The starting design is a 65-residue minibinder that lays two helices against subunit F of an archaeal V-type ATP synthase.

Target: MLLRKLMDGCLNLKVAAVGDPVFISGFMLAGAEGFEATSGEEVIKLVRELTESGRYGLVVLPERFVEETKELRSKLIREGRIVPIFAFIPDYTGVKGRRVEELKRSISLAVGAELKL

Starting design: NNFEFNFKNKKEARIAKALVEIMLDYAYELIEEGGEEALLTEEQYEIVKKIAEEMMEAIEEELEN

Structure prediction before any mutation:
Amino acid sequence: MLLRKLMDGCLNLKVAAVGDPVFISGFMLAGAEGFEATSGEEVIKLVRELTESGRYGLVVLPERFVEETKELRSKLIREGRIVPIFAFIPDYTGVKGRRVEELKRSISLAVGAELKL
Amino acid sequence: NNFEFNFKNKKEARIAKALVEIMLDYAYELIEEGGEEALLTEEQYEIVKKIAEEMMEAIEEELEN
Repeated sequence: MLLRKLMDGCLNLKVAAVGDPVFISGFMLAGAEGFEATSGEEVIKLVRELTESGRYGLVVLPERFVEETKELRSKLIREGRIVPIFAFIPDYTGVKGRRVEELKRSISLAVGAELKL
Repeated sequence: NNFEFNFKNKKEARIAKALVEIMLDYAYELIEEGGEEALLTEEQYEIVKKIAEEMMEAIEEELEN
């Protein structure tokens, strides 16, 4: 019952992507609302605003902001709040990092071709 | 929720699906690696999975027309 109620609530809410322009452009292609923020301070402020709005069930961030958002995420848990849920995109080296960087390049090329037209 | 798309070509749709898949795959890894520092509970992961599935289904429906 509790999981079902929470799932129904989250599915009726929007998805936000917060990060650099290439990152948000990619998730906007996938149907998210994009919000540009590049510094940790910008991210924390924006994520707090998105959380308080009550409009978003999922917020997607680059992994580099895991530590900077930790206190906000912990506060939500302590308050018993389950939304927004936070998902992260890996920012690392190796096989998974190479795939992410290749995808970022594909997004950048797609956006660049659009702007040149 | 409903997702609306305006893909210019199939490459954009493939990029969108790949991002959603990476998000879901990493969410699963973050459950196992986190311990008490876990970024997601199992319940939250199930919700992320459902959202990701709906996003990918919506993208595929758009491509069929």

The binder's first helix covers a greasy surface that includes target F27, L29, L58 and V60. Its second reaches target L11 and I85, while its opening loop rests three phenylalanines around target L29, A30 and G31. Every structure and outcome here is computed, with nothing measured in a lab. Each variant mutates the best design so far and is compared with it, and only improvements carry forward.

The first variant is M23Y, and its predicted binding is far weaker. Binder M23 nestles against target F27, L58 and V60, whereas the tyrosine version cannot be placed reliably. A flexible methionine probably fits where a rigid, polar-tipped ring cannot.

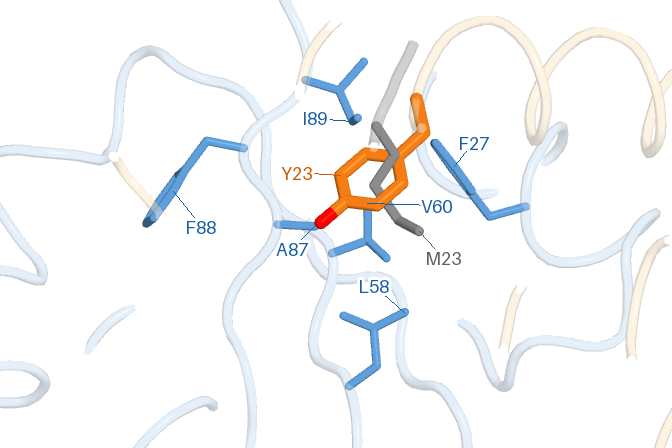
M23Y, with the old side chain gray and the new one orange, among target residues in blue, including F27, L58 and V60. The close-ups each come from a single predicted structure, whose polar contacts are dashed; the text follows the consensus of the predictions, so the two can differ.

With I47S, the modeled grip loosens sharply. Binder I47 leans on target I85, and with serine no dependable arrangement emerges. A small polar group is likely a poor partner for that hydrocarbon surface.

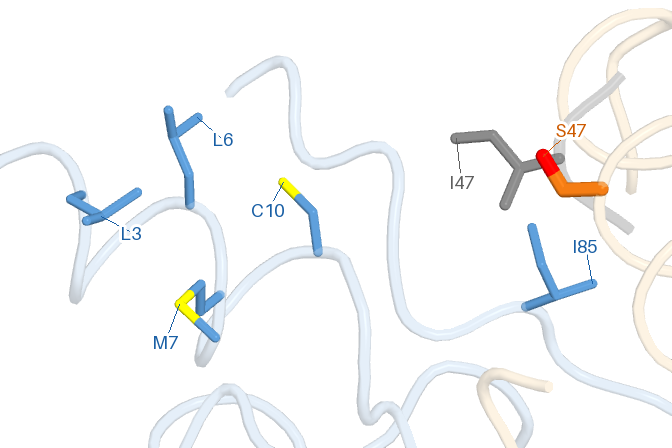
I47S near target L6, M7, C10 and I85.

Together, F3L, I15R, K50R and I51Q are a large predicted loss for binding. Binder I15 touches target L29, L103 and I107, an awkward setting for a charge. But the other three positions also face hydrophobic residues, and the new complex is uncertain, so blame cannot be assigned.

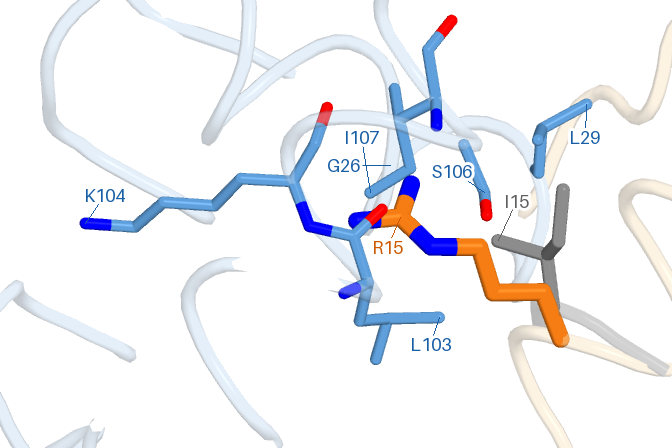
I15R, overlaid on the earlier pose, near target L29, L103 and I107.

The predicted effect of Q44L is much weaker binding. Binder Q44 lies against target I82 and I85, neighbors that might seem to welcome leucine, yet the variant finds no convincing fit. Glutamine's amide may supply something that hydrocarbon cannot.

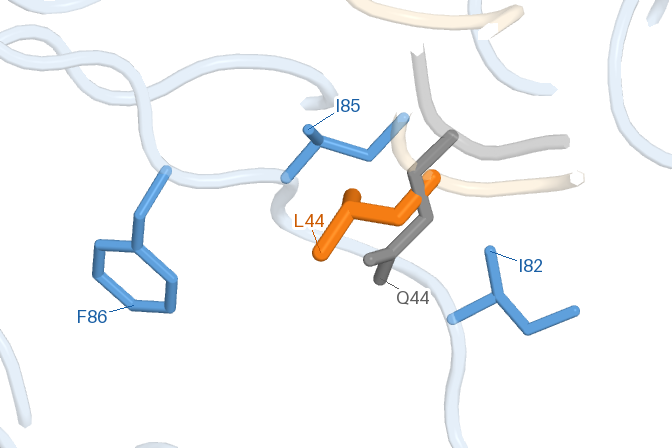
Q44L, overlaid on the earlier pose, beside target I82, I85 and F86.

The modeling suggests that A16S greatly loosens binding. Binder A16 sits against target L29 and A30, and serine leaves the placement in doubt. Burying a hydroxyl without a hydrogen-bond partner could explain the cost.

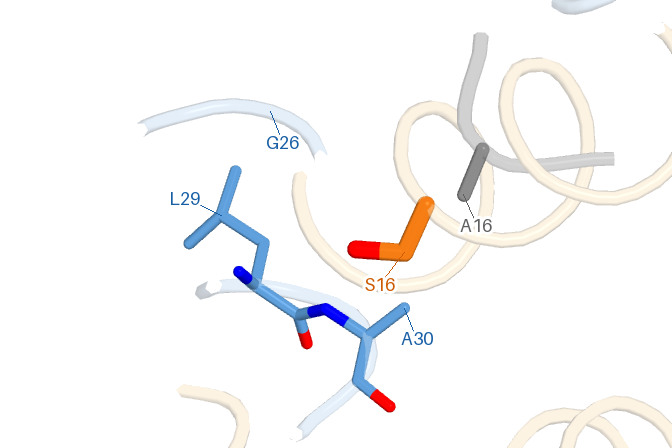
A16S facing target G26, L29 and A30.

Next is E29R, whose predicted binding is stronger, so it carries forward. Binder E29 forms a salt bridge with target K96, while arginine holds no lasting contact. A hydrogen bond appears elsewhere, between binder N2 and target N12, but the local contacts don't explain the gain.

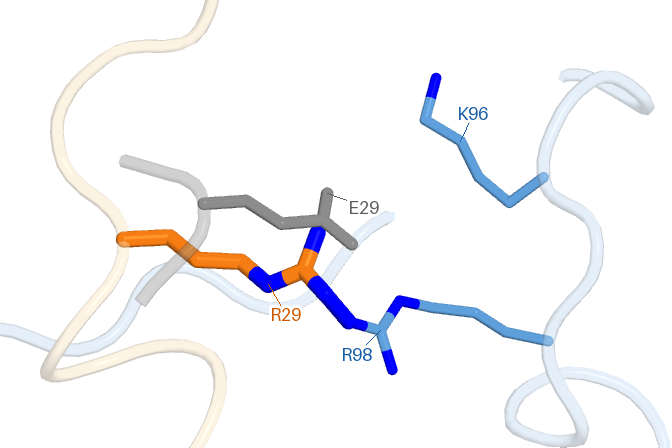
E29R near target K96 and R98.

With K8Y, E12T, E43Y and K50L, the computed grip slackens badly, leaving no trustworthy structure. Beforehand, binder E12 touches target L29, binder E43 touches target L3, and binder K50 grazes target L6 and M7. Binder K8 has no regular partner. Losing either glutamate could matter, but neither is tested alone.

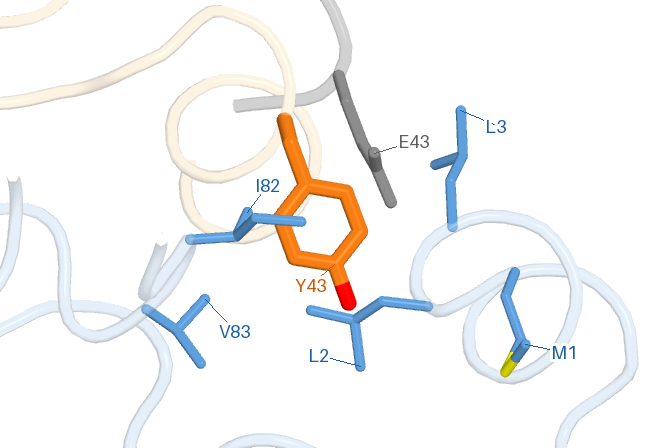
E43Y, overlaid on the earlier pose, near target L3, I82 and V83.

F5H, F7Q and L40M add up to a large predicted loss. The binder shifts, and its M40 rests more fully on target I85, but positions 5 and 7 let go of target L29, A30 and G31. Binder N2 and F3 lose contacts too, suggesting that the more polar loop peels away.

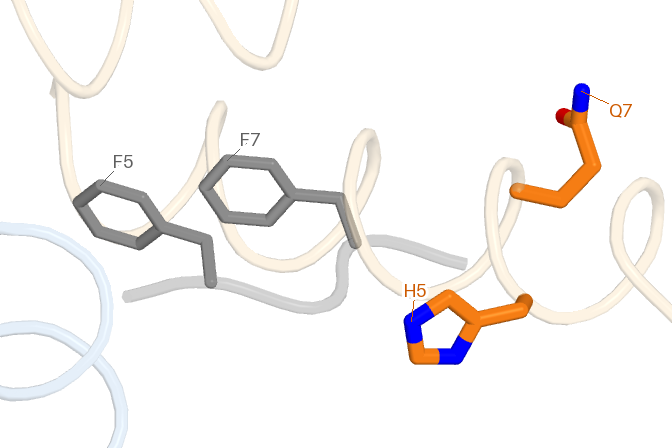
F5H and F7Q, with the old binder overlaid on the new pose and no target residue close enough to draw.

The expected effect of L19A, I22K, Y26E and Q44E is far weaker binding, with no clear docking position. The first three sites face a largely nonpolar stretch including target F27, I89 and P90, and binder Q44 hydrogen-bonds to the backbone of target I82. Three new charges may be too costly here, though the effects cannot be separated.

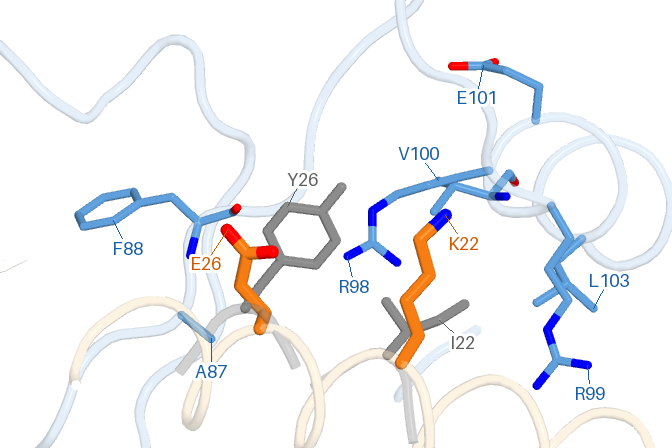
Y26E and I22K, overlaid on the earlier pose, near target F88, V100 and L103.

The modeled complex suggests that L24Y leaves binding about the same, so L24 stays. Neither side chain engages the target steadily, which probably explains the tolerance. Elsewhere, binder I15 picks up target S106, and binder N2 loses its hydrogen bond.

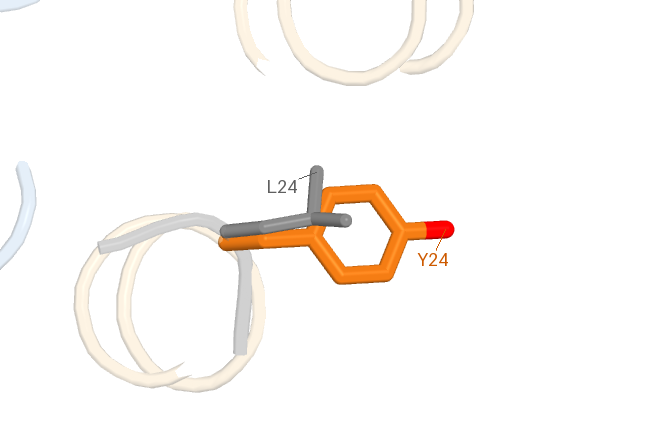
L24Y, with no target residue close enough to draw.

For F5V, predicted binding is stronger, and the mutation is kept. Phenylalanine touches target A30 and G31, while valine touches only A30. A compact hydrophobic group seems sufficient, but other contacts also disappear, so the reason for the gain is unclear.

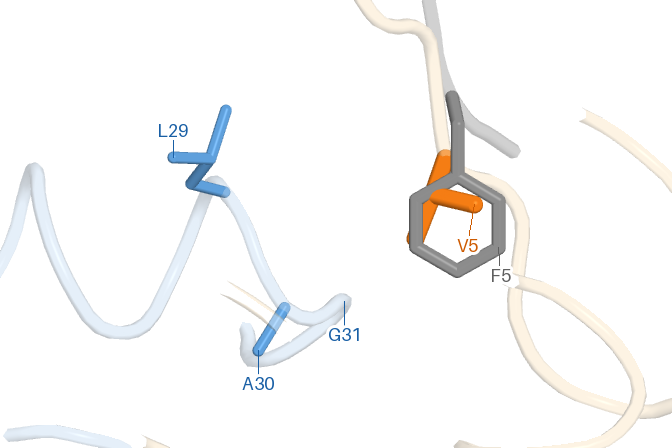
F5V beside target L29, A30 and G31.

The predicted grip of the I15L, Y26F, R29Y and L40S variant loosens drastically, and its position is unresolved. Binder I15 had met target L29, S106 and I107, and binder Y26 had covered target I89 and P90. Those two swaps are chemically mild and the other sites had little or no contact, so no culprit stands out.

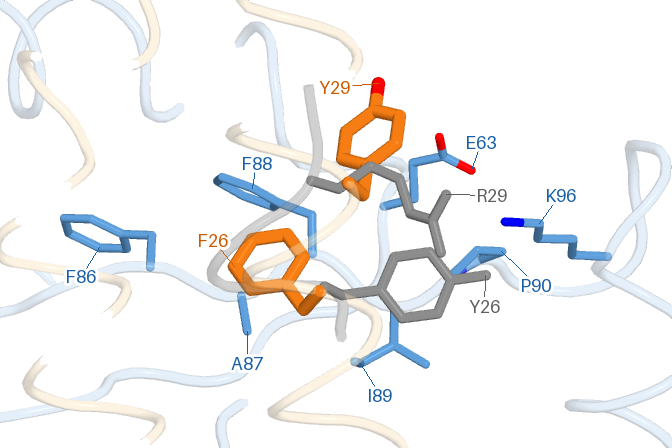
Y26F and R29Y, overlaid on the earlier pose, near target I89, P90 and K96.

M23Y with R29M and M55R is a heavy computed loss, yielding no reliable complex. Tyrosine has already fared poorly beside target F27, L58 and V60, and may suffice to explain this. M55R also brings a charge to a site facing target V15 and A30.

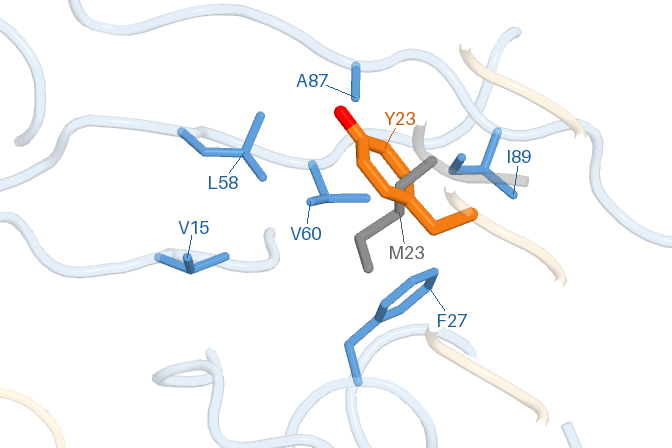
M23Y among target V15, F27, L58 and V60.

M55T is predicted to weaken binding severely. Binder M55 reaches target V15 and A30, while the threonine version has no well-defined fit. A short, branched, polar side chain may be unable to span that gap.

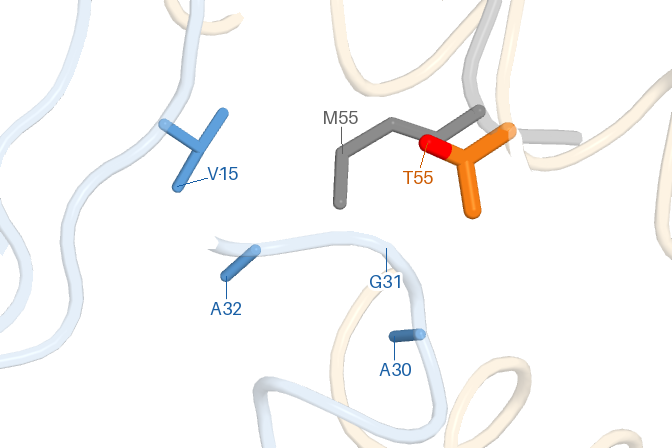
M55T, overlaid on the earlier pose, near target V15, A30 and G31.

The modeled complex suggests that L19A, Y26S, L40I and K50E tighten binding, and all four carry forward. The smaller A19 retains only target F27, and S26 just brushes target F88, I89 and P90. Binder I40 settles onto target I85, and position 50 trades target L6 for M7 and L11. The binder shifts, bringing its L39 to target F88 and its I51 to target L58, while its M23 leaves target F27. Smaller side chains may let it reseat, but no single mutation earns the credit.

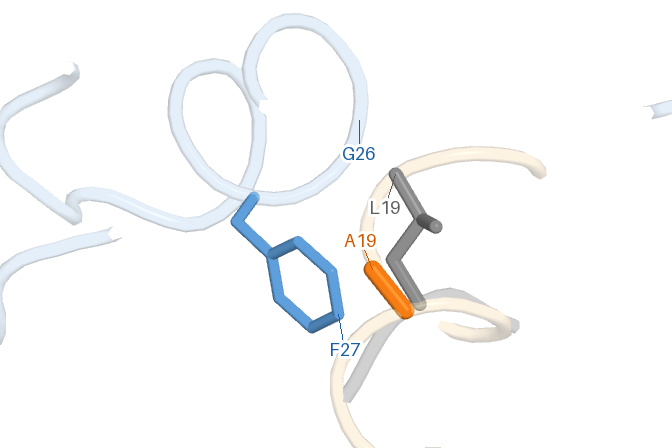
L19A beside target G26 and F27, with the old binder overlaid on the new pose.

For L30D, M56L and E64N, predicted binding is stronger, and the trio is kept. Binder L30 only skims target F86, A87 and F88, and aspartate makes no persistent contact. Positions 56 and 64 have none before or after, so the contacts leave this gain unexplained.

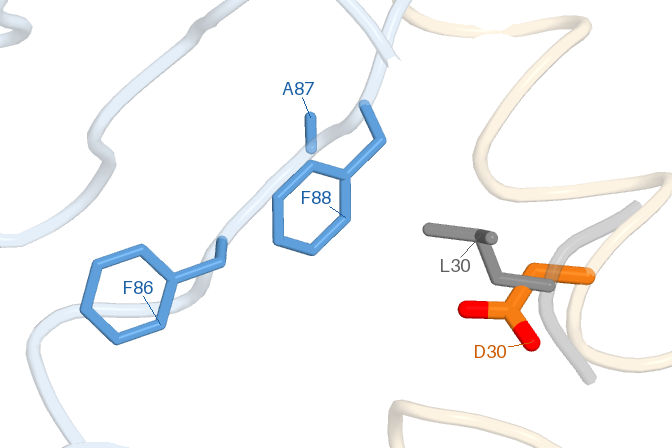
L30D near target F86, A87 and F88.

With E50D, the computed grip is about unchanged, so E50 stays. The shorter aspartate gives up target M7 and L11, while binder M55 gains target V15. Either those changes offset each other or position 50 contributes little.

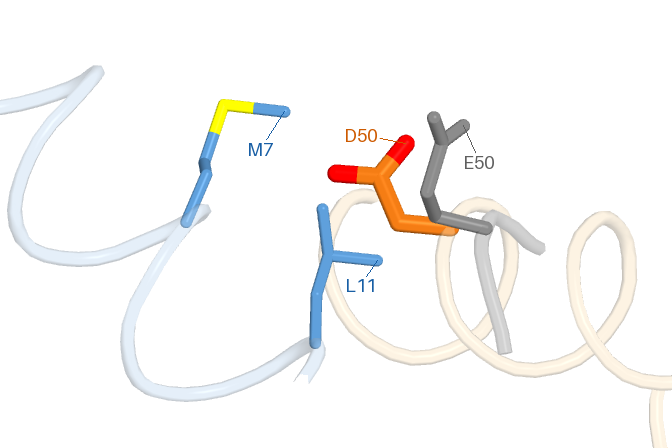
E50D near target M7 and L11.

The best design overall carries F5V, L19A, Y26S, E29R, L30D, L40I, K50E, M56L and E64N. It is predicted to bind far better than the start, with a confidently modeled interface.

Final design: NNFEVNFKNKKEARIAKAAVEIMLDSAYRDIEEGGEEALITEEQYEIVKEIAEEMLEAIEEELNN

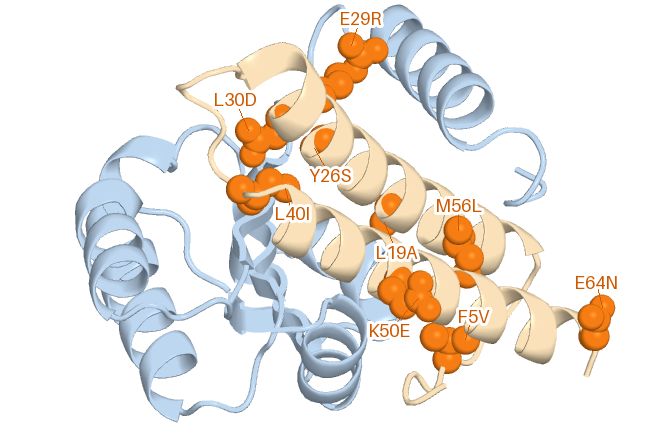
The final complex, with the target pale blue, the binder pale orange and side chains that differ from the start as orange spheres.

The predictions favor a mostly hydrophobic binding face with carefully sized side chains. Single mutations give the clearest evidence: a tiny nonpolar A16 against target L29 and A30, a flexible M23 against target L58 and V60, a greasy I47 among target L6, M7, C10 and I85, and a long M55 reaching target A30. The polar exception is binder Q44, which hydrogen-bonds to the backbone of target I82. At binder position 5, valine is preferred to phenylalanine, and at 29, arginine is preferred to glutamate despite the lost salt bridge.

More tentatively, the combined mutations favor keeping binder F3, I15, I22 and I51 hydrophobic, and allow small residues at 19 and 26 alongside I40 and E50. The changes to avoid, by these predictions, are tyrosine at 23, leucine at 44, small polar residues at 16, 47 or 55, and probably polar replacements at 5 and 7 or new charges in the middle of the hydrophobic face.